Side chains at the interface of a minibinder and a rust fungus protein

The target is a reverse transcriptase RNase H-like domain-containing protein from Austropuccinia psidii MF-1: MTEERSKAYEELINSLKNAPFLLIPGWKLPFKLYIDACGEGLGAALHQTQIINDKPVEGLIFFISRQIKPTEARYGASQMECLCLVWALEKLHCYLDETVFDVITDCNAGKSLLNMKAPNRHMLRWQIAIQKFRGNMTIVHKSGNIHKNANGLCRWSLANTPDNPA

The starting design is a 92-residue minibinder: SSEDREMYNELLEDIHMLIMKLDKRGGEKKAMLEEAAEETREIIKDASPEVKQGLLEWFQAQVAEAKKNGLQKIDPMYPELQKEVVKVLEEQ

Here is the predicted structure of the unmutated complex.
């Protein structure tokens, strides 16, 4: 008798059914990359506006997140946003290589990193890592929270349904 | 289980990235579909039946949503790649 296994199976299936739908990317259309970093983790959401049924629709192409490493816990907010940008570009490079995209952030740190003239060795490594996107990436600062779906990206995973309220 | 959820997340990402990579690269349709099928089988070879069923249902929903919204007009090959993944998962 497998009631416990059957119940666990039902819970897994229900979790999978609640995953967000992902749009099919239009490779000739620009992307938007939303990034968010906090003391707990890094998050990035790749969006695109497409014409669906004669209406513009912005939707999700892919979402990634990770927890910060112990060595990263000491970073300030600006450094954390730079880390998030570098990580997101490296992780999503197969979408973003040779495309046009905006990076949407509530922080100017990424723009400062891109334009920094005398980076220290650490910041230089990050600047080099993002340099190939300089010609097709625009970093856009958006203050406030116009789209609440961007909040909490740093704590969310694509298929993670919260198990532990804490 | 948390192990199944973690495996599901990893495999979903792997298959999704496979589809993205093939679609962006382009090429001959038959070869792309064959590669999608071969790589999907490798990705899921050690997955539990529960994880495979979940992946099947997720990709079936994506195929249906793409058709409903006419997204194939933007990228006609992408839905074909998704359908090939569904076909492999149905063989399980």
């Amino acid at each position: 008798m497998t009631e416990e296994r059957s119940k666990a199976y039902e819970e897994l299936i229900n979790s999978l059914k609640n995953a967000p739908f992902l749009l099919i990317p239009g490779w000739k259309l620009p992307f938007k990359l939303y990034i968010d970093a906090c003391g707990e983790g890094l998050g990035a959401a790749l969006h695109q506006t497409q014409i669906i049924n004669d209406k513009p629709v912005e939707g999700l192409i892919f979402f990634i997140s990770r927890q910060i490493k112990p060595t990263e816990a000491r970073y300030g907010a600006s450094q954390m946003e730079c880390l998030c940008l570098v990580w997101a570009l490296e992780k999503l490079h197969c979408y973003l290589d040779e495309t046009v995209f905006d990076v949407i952030t509530d922080c100017n740190a990424g723009k400062s990193l891109l334009n920094m003239k005398a980076p220290n060795r650490h910041m230089l490594r990050w600047q080099i890592a993002i340099q190939k996107f300089r010609g097709n990436m625009t970093i856009v600062h958006k203050s406030g929270n116009i789209h609440k779906n961007a909040n909490g990206l740093c704590r969310w995973s694509l298929a993670n349904t919260p198990d532990n309220p804490a | 289980s948390s192990e199944d959820r973690e495996m599901y997340n990893e495999l979903l990402e792997d298959i999704h990235m496979l589809i993205m990579k093939l679609d962006k690269r382009g090429g001959e349709k038959k070869a792309m579909l064959e590669e999608a099928a071969e790589e999907t089988r490798e990705i899921i070879k050690d997955a539990s039946p529960e994880v495979k069923q979940g992946l099947l249902e997720w990709f079936q929903a994506q195929v249906a949503e793409a058709k409903k919204n006419g997204l194939q007009k933007i990228d006609p090959m992408y839905p074909e790649l998704q359908k090939e993944v569904v076909k492999v998962l149905e063989e399980q």

The site is largely hydrophobic, comprising a target loop from Phe21 to Trp27, a strand carrying Phe62 and a helix carrying Tyr95. The binder's first helix lies across Trp27, Phe62 and Tyr95, while its third and fourth helices and their connecting loop meet the target loop. Every structure and change in binding described here is a computer prediction rather than an observation. Each variant edits the best binder so far, called the reference.

What happens with His16 to Gln, in the binder's first helix, where histidine touches target Leu22 and Phe62 and hydrogen-bonds to Tyr95? The variant is predicted to bind far better and becomes the reference. Gln16 keeps only the Phe62 contact, while binder Tyr8 gains target Leu12 and binder Asp75 leaves target Ile24. A flexible, neutral amide may fit more easily than a ring, though the contacts do not explain so large a gain.

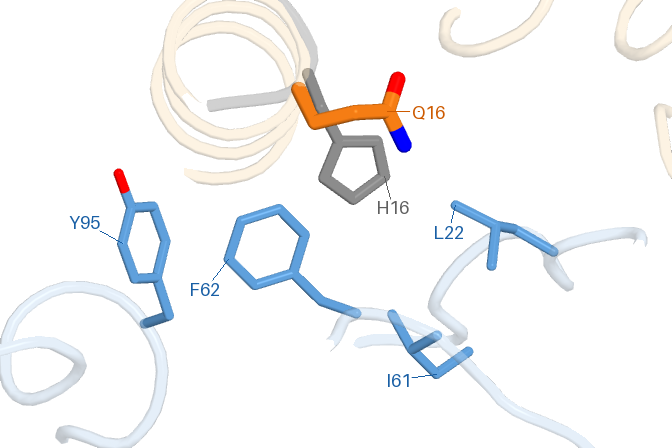
His16 to Gln, with the old side chain gray, the new one orange, and target Leu22, Phe62 and Tyr95 blue. Dashes in these pictures mark polar contacts in a single prediction; the text follows the consensus of the predictions, so the two can differ.

Binder Lys24 rests against target Trp27 and Tyr95 and hydrogen-bonds to the backbone of Cys94, Tyr95 and Asp97. What does Lys24 to Arg do? It underperforms in silico. The binder shifts, and arginine retains only Trp27. Its broad, flat head probably cannot fit the backbone oxygens that surround lysine's compact tip.

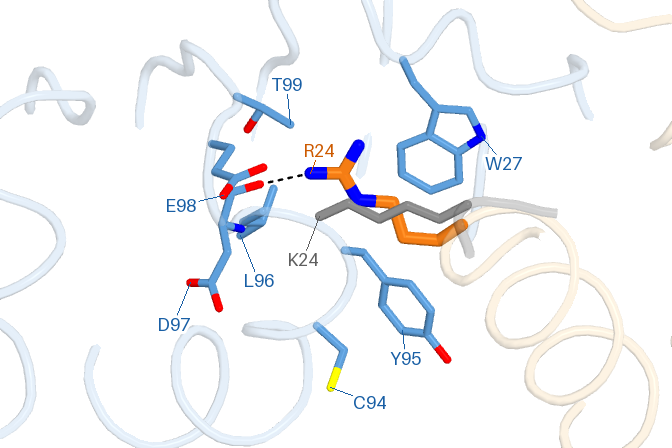
Lys24 to Arg beside target Trp27, Cys94, Tyr95 and Asp97.

How about Asp23 to Ile with Tyr78 to Met? The aspartate hydrogen-bonds to target Trp27, and the tyrosine, in the fourth helix, covers target Ile24 and Pro25. The pair is predicted to be very damaging, and the binder cannot be placed reliably. Losing either the hydrogen bond or the ring could be responsible.

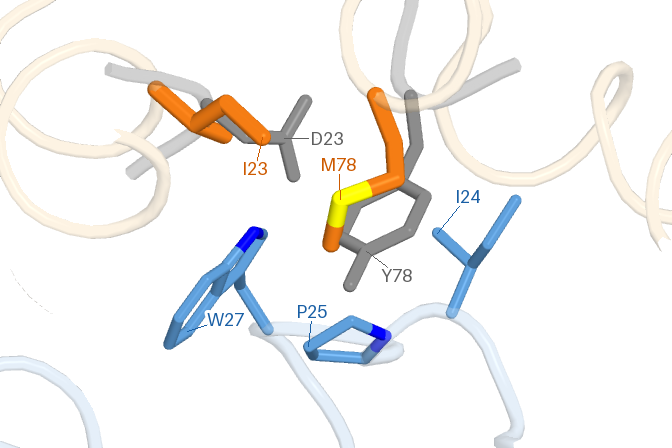
Asp23 to Ile and Tyr78 to Met, with target Ile24, Pro25 and Trp27.

In the first helix, Asn9 hydrogen-bonds to target Ser157 and the Ala159 backbone, and Met20 nestles among target Trp27, Phe62 and Tyr95. What follows from Asn9 to Val with Met20 to Gln? Predicted binding is far worse, with no dependable arrangement of the complex. Valine's side chain cannot hydrogen-bond, and glutamine brings polarity among aromatic rings, so either may hurt.

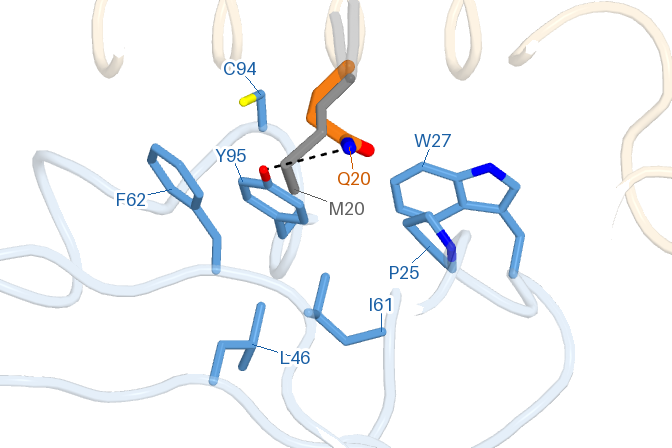
Met20 to Gln among target Trp27, Phe62 and Tyr95.

Binder Arg5 grazes target Glu11 and Asn160, and Gly54, in the third helix, grazes target Leu16. How do Arg5 to Tyr and Gly54 to Met fare? They are predicted to be tolerated, with about the same result, and the reference stays. Tyr5 only brushes target Leu16 and Met54 finds no lasting partner, suggesting that neither adds useful surface.

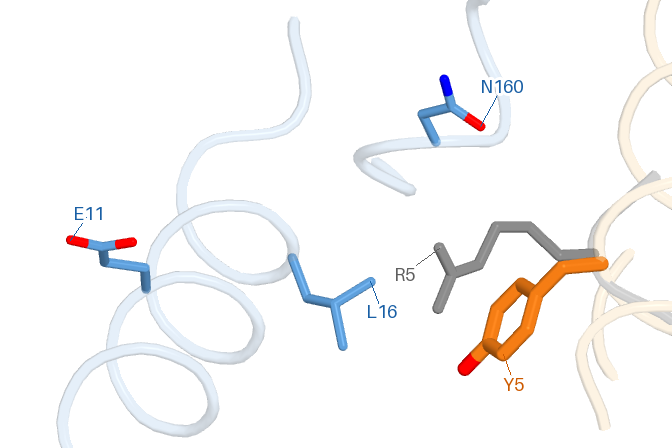
Arg5 to Tyr near target Glu11, Leu16 and Asn160.

What of Met17 to Trp, where methionine meets target Phe62, Lys91 and Tyr95, with a backbone hydrogen bond to Tyr95? This variant is predicted to bind worse. Tryptophan touches Lys91, Cys94 and Tyr95 but loses Phe62 and the bond, and binder Met20 also loses Phe62. The rigid ring may crowd a patch to which methionine can mould itself.

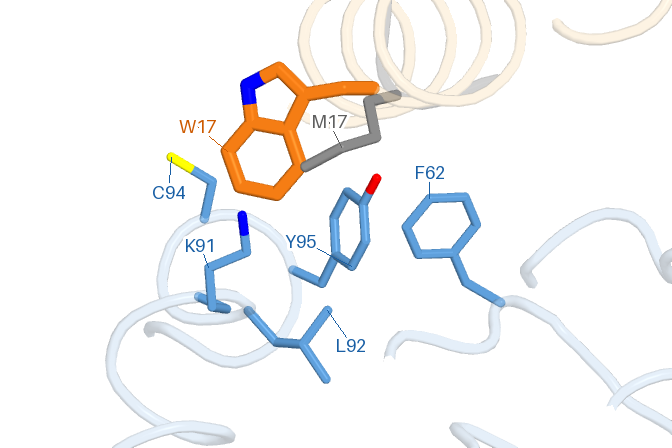
Met17 to Trp against target Phe62, Lys91, Cys94 and Tyr95.

Leu71, in the binder's loop, contacts target Phe21, Leu23, Ile24 and Ice52, while binder Tyr78 covers target Ile24 and Pro25. Where do Leu71 to Ile and Tyr78 to Arg lead? The variant greatly underperforms in silico, and its placement is uncertain. A charge against a nonpolar patch is a plausible cause, but isoleucine's different branching could also matter.

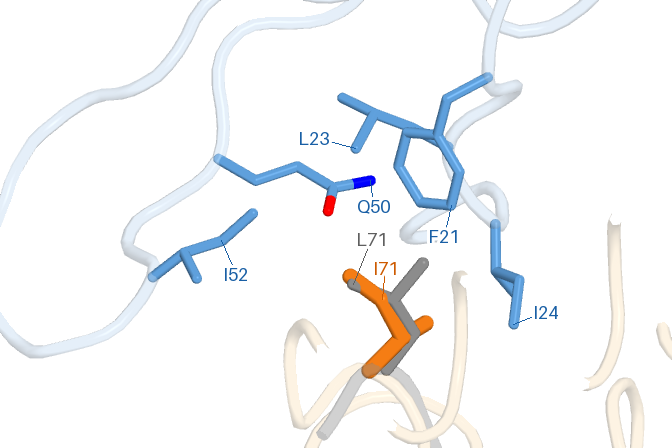
Leu71 to Ile among target Phe21, Leu23, Ile24 and Ile52.

In the third helix, Gly54 lightly touches target Leu16, and Ala66 skims target Phe21 and Ile24. What comes of Gly54 to Leu with Ala66 to Ile? Predicted binding falls sharply, leaving no trustworthy complex. Added bulk may obstruct the fit. The earlier tolerance of Met54 casts suspicion on position 66, without isolating it.

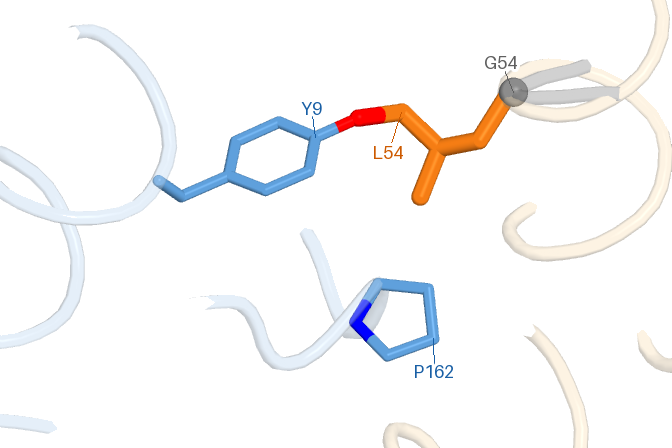
Gly54 to Leu, with the old binder laid onto the new pose near target Tyr9 and Pro162.

And Tyr8 to Ala with Val51 to Glu? The tyrosine lies against target Leu12, Leu16 and Ala159, and the valine just reaches that same Leu12. Together the edits are predicted to be highly damaging, and the model cannot settle on a position for the binder. Removing a ring and adding a charge could each weaken this nonpolar contact.

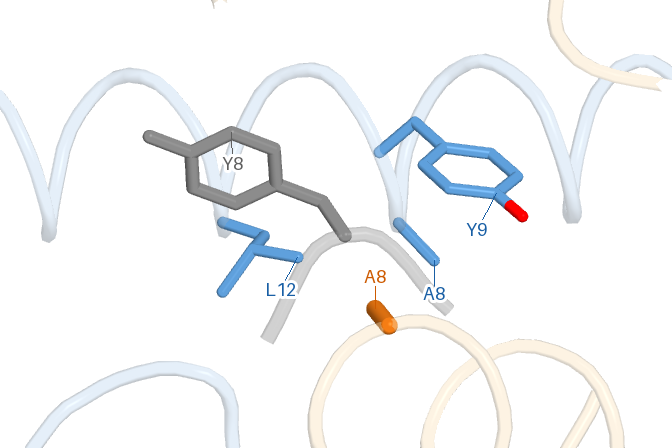
Tyr8 to Ala, with the old binder overlaid on the new pose by target Ala8, Tyr9 and Leu12.

What if Gly54 to Gln, at the fringe of target Leu16, accompanies Tyr78 to Gln, over target Ile24 and Pro25? The variant is predicted to bind far worse, with no reliable docked structure. Methionine, arginine and glutamine at position 78 all accompany large losses, which suggests that the ring matters, although each comes with a second edit.

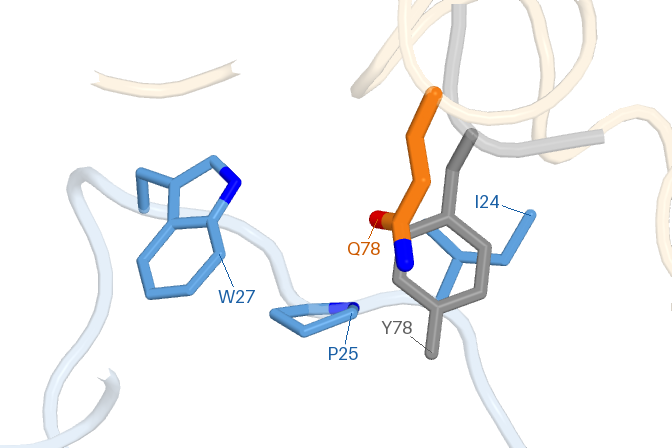
Tyr78 to Gln beside target Ile24, Pro25 and Trp27.

Binder Asp23 hydrogen-bonds to target Trp27, and Glu57, in the third helix, brushes target Ile13. How does Asp23 to Ser with Glu57 to Lys compare? It outperforms the reference in silico, and both edits carry forward. Ser23 keeps the hydrogen bond, Lys57 has no regular partner, and binder Ile74 gains target Ile24. Shedding negative charge while preserving the bond may help, but neither edit can claim the credit alone.

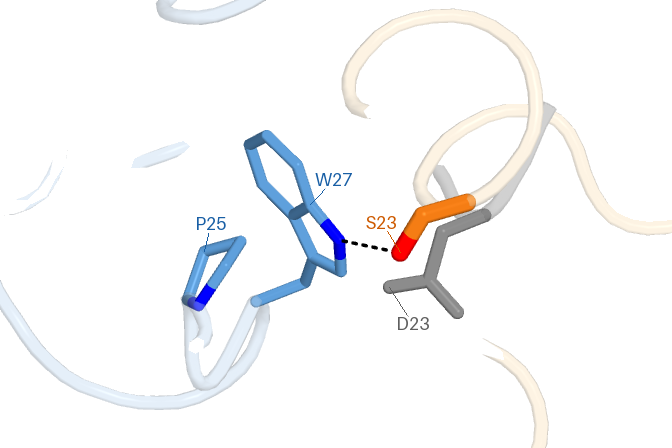
Asp23 to Ser beside target Pro25 and Trp27.

In the third helix, Glu50 now has no consistent target contact, while Glu65 leans on target Phe21. What do Glu50 to Lys and Glu65 to Tyr bring? The pair is predicted to be advantageous and gives the new reference. The binder shifts, with Tyr65 against Phe21, binder Leu71 leaving that ring, and Lys50 unengaged. Pairing aromatic rings is a likely benefit, though the altered charge may contribute.

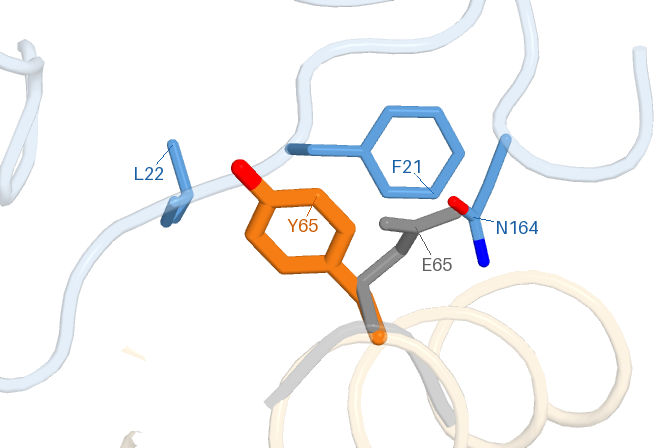
Glu65 to Tyr near target Phe21, Leu22 and Asn164.

What about Lys24 to Thr with Tyr65 to Arg? The lysine holds target Trp27, Tyr95 and the nearby backbone, and the tyrosine meets target Phe21. The variant underperforms badly in silico, with no credible bound arrangement. Threonine is probably too short to make lysine's hydrogen bonds, and arginine gives up the aromatic pairing.

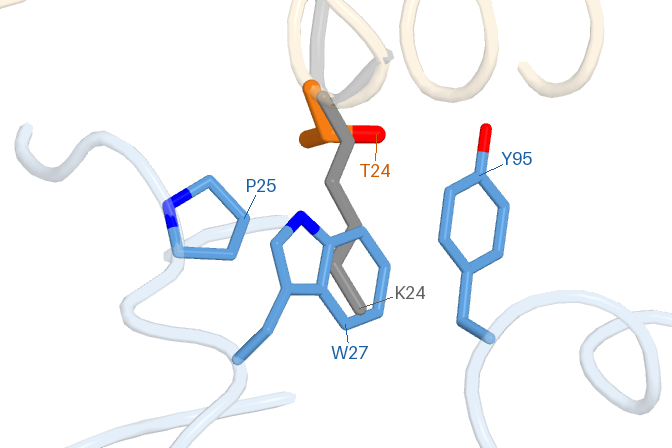
Lys24 to Thr, with the old binder superposed on the new pose by target Pro25, Trp27 and Tyr95.

What does Tyr65 to Ile do alone, at that contact with target Phe21? It is predicted to bind worse. Isoleucine still touches Phe21, and binder Asn69 joins it, but binder Gln62 loses both Phe21 and its hydrogen bond to the target's Leu22 backbone. Hydrophobicity alone seems insufficient here, and a flat ring may position its neighbours better.

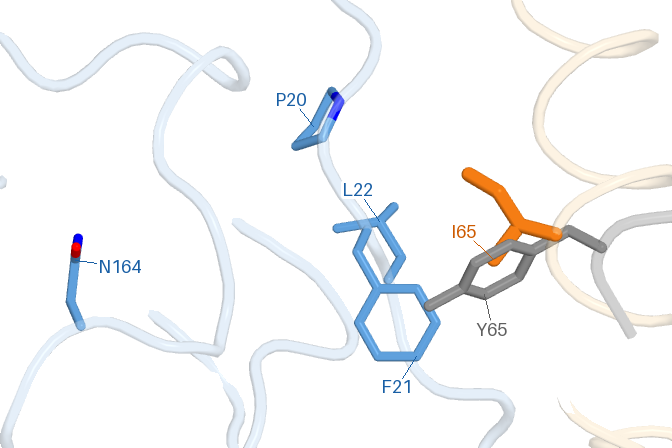
Tyr65 to Ile near target Pro20, Phe21 and Leu22.

How does Tyr65 to Phe, again at target Phe21, fare alongside Lys67 to Glu, where lysine has no stable partner? The edits are predicted to be tolerated, making about no difference, so the reference keeps Tyr65 and Lys67. Phe65 touches target Leu12, Ser15, Leu16 and Phe21, and binder Lys68 forms a salt bridge with target Glu11. The ring appears to matter more than its hydroxyl.

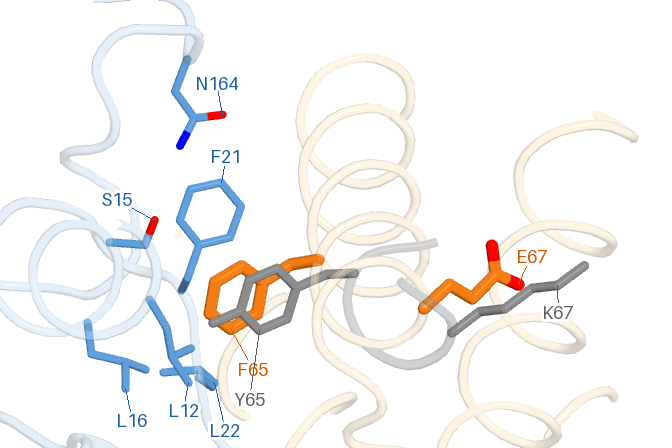
Tyr65 to Phe and Lys67 to Glu, with target Leu12, Ser15, Leu16 and Phe21.

Back in the first helix, Lys21 skims target Tyr95 and Ser23 hydrogen-bonds to target Trp27. What results from Lys21 to His with Ser23 to Ile? Predicted binding is far worse. The binder moves, His21 has no persistent contact, Ile23 only grazes Trp27, and binder Met17 and Met20 lose part of their hold. Both variants containing Ile23 fare poorly, which points toward the missing hydrogen bond without proving it responsible.

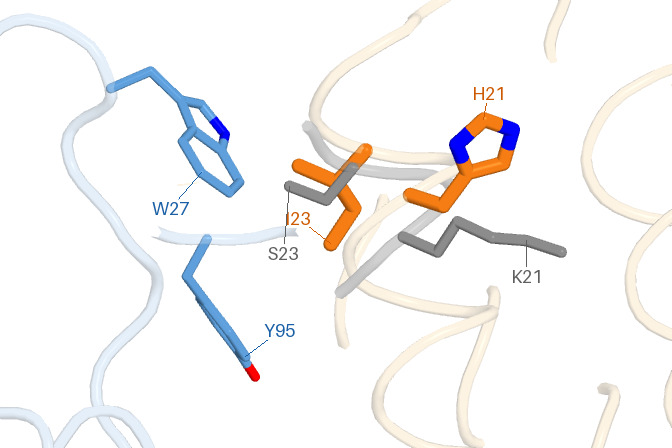
Lys21 to His and Ser23 to Ile beside target Trp27 and Tyr95.

Binder Gln62 touches target Phe21 and hydrogen-bonds to the Leu22 backbone, while Pro79, in the fourth helix, sits against target Ile24. What is the effect of Gln62 to Asn with Pro79 to Val? It is predicted to be severely damaging. Asn62 keeps both interactions, and Val79 only just reaches Ile24. These contacts hardly explain the size of the loss, although replacing proline might alter the local backbone.

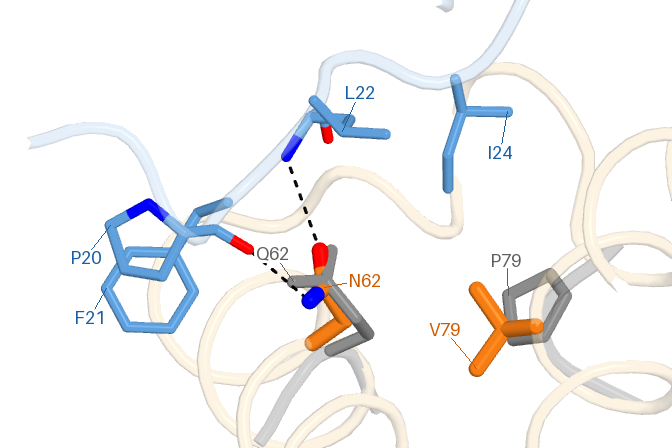
Gln62 to Asn and Pro79 to Val, with target Phe21, Leu22 and Ile24.

What does Gln16 to Lys do where glutamine rests on target Phe62? It underperforms in silico. Lysine keeps Phe62 and hydrogen-bonds to the target's Lys17 backbone. The binder shifts, its Trp58 gaining target Asn18 and Ala19 while its Gln62 loses target Phe21. The new contacts may come at the expense of the overall fit.

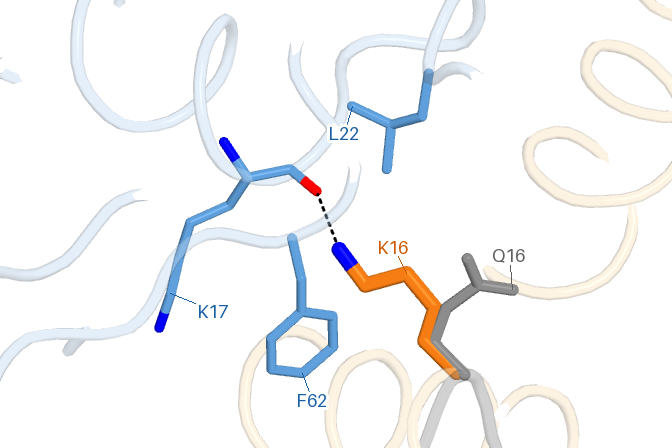
Gln16 to Lys near target Lys17, Leu22 and Phe62.

The best design overall carries His16 to Gln, Asp23 to Ser, Glu50 to Lys, Glu57 to Lys and Glu65 to Tyr. Its interface is modelled with confidence, and it is predicted to bind far better than the start: SSEDREMYNELLEDIQMLIMKLSKRGGEKKAMLEEAAEETREIIKDASPKVKQGLLKWFQAQVAYAKKNGLQKIDPMYPELQKEVVKVLEEQ

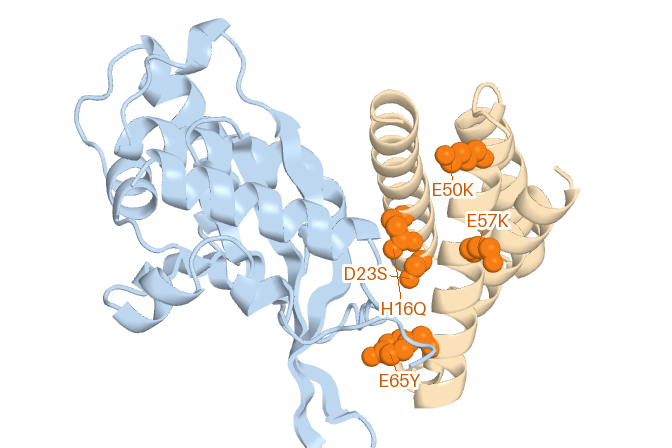
The final complex, with the target pale blue, the binder pale orange, and side chains that differ from the start as orange spheres.

What, then, does this target want? Along the binder's first helix, the predictions favor a neutral glutamine at 16 and flexible methionines at 17 and 20 against the patch around target Phe62 and Tyr95. They also favor a small hydrogen-bonding residue at 23 for target Trp27, and lysine at 24 for the target backbone around Tyr95.

Against the target loop, they favor an aromatic ring at binder position 65 for Phe21, with binder Gln62 retained for the Leu22 backbone and binder Leu71, Tyr78 and Pro79 retained around Ile24. Single edits support the preferences at 16, 17, 24 and 65, whereas the others rest on paired edits and are less certain.

The predictions argue against lysine at 16, tryptophan at 17, arginine at 24, isoleucine at 23 or 65, and polar replacements on the nonpolar patches. A good fit appears to count for more than additional contacts.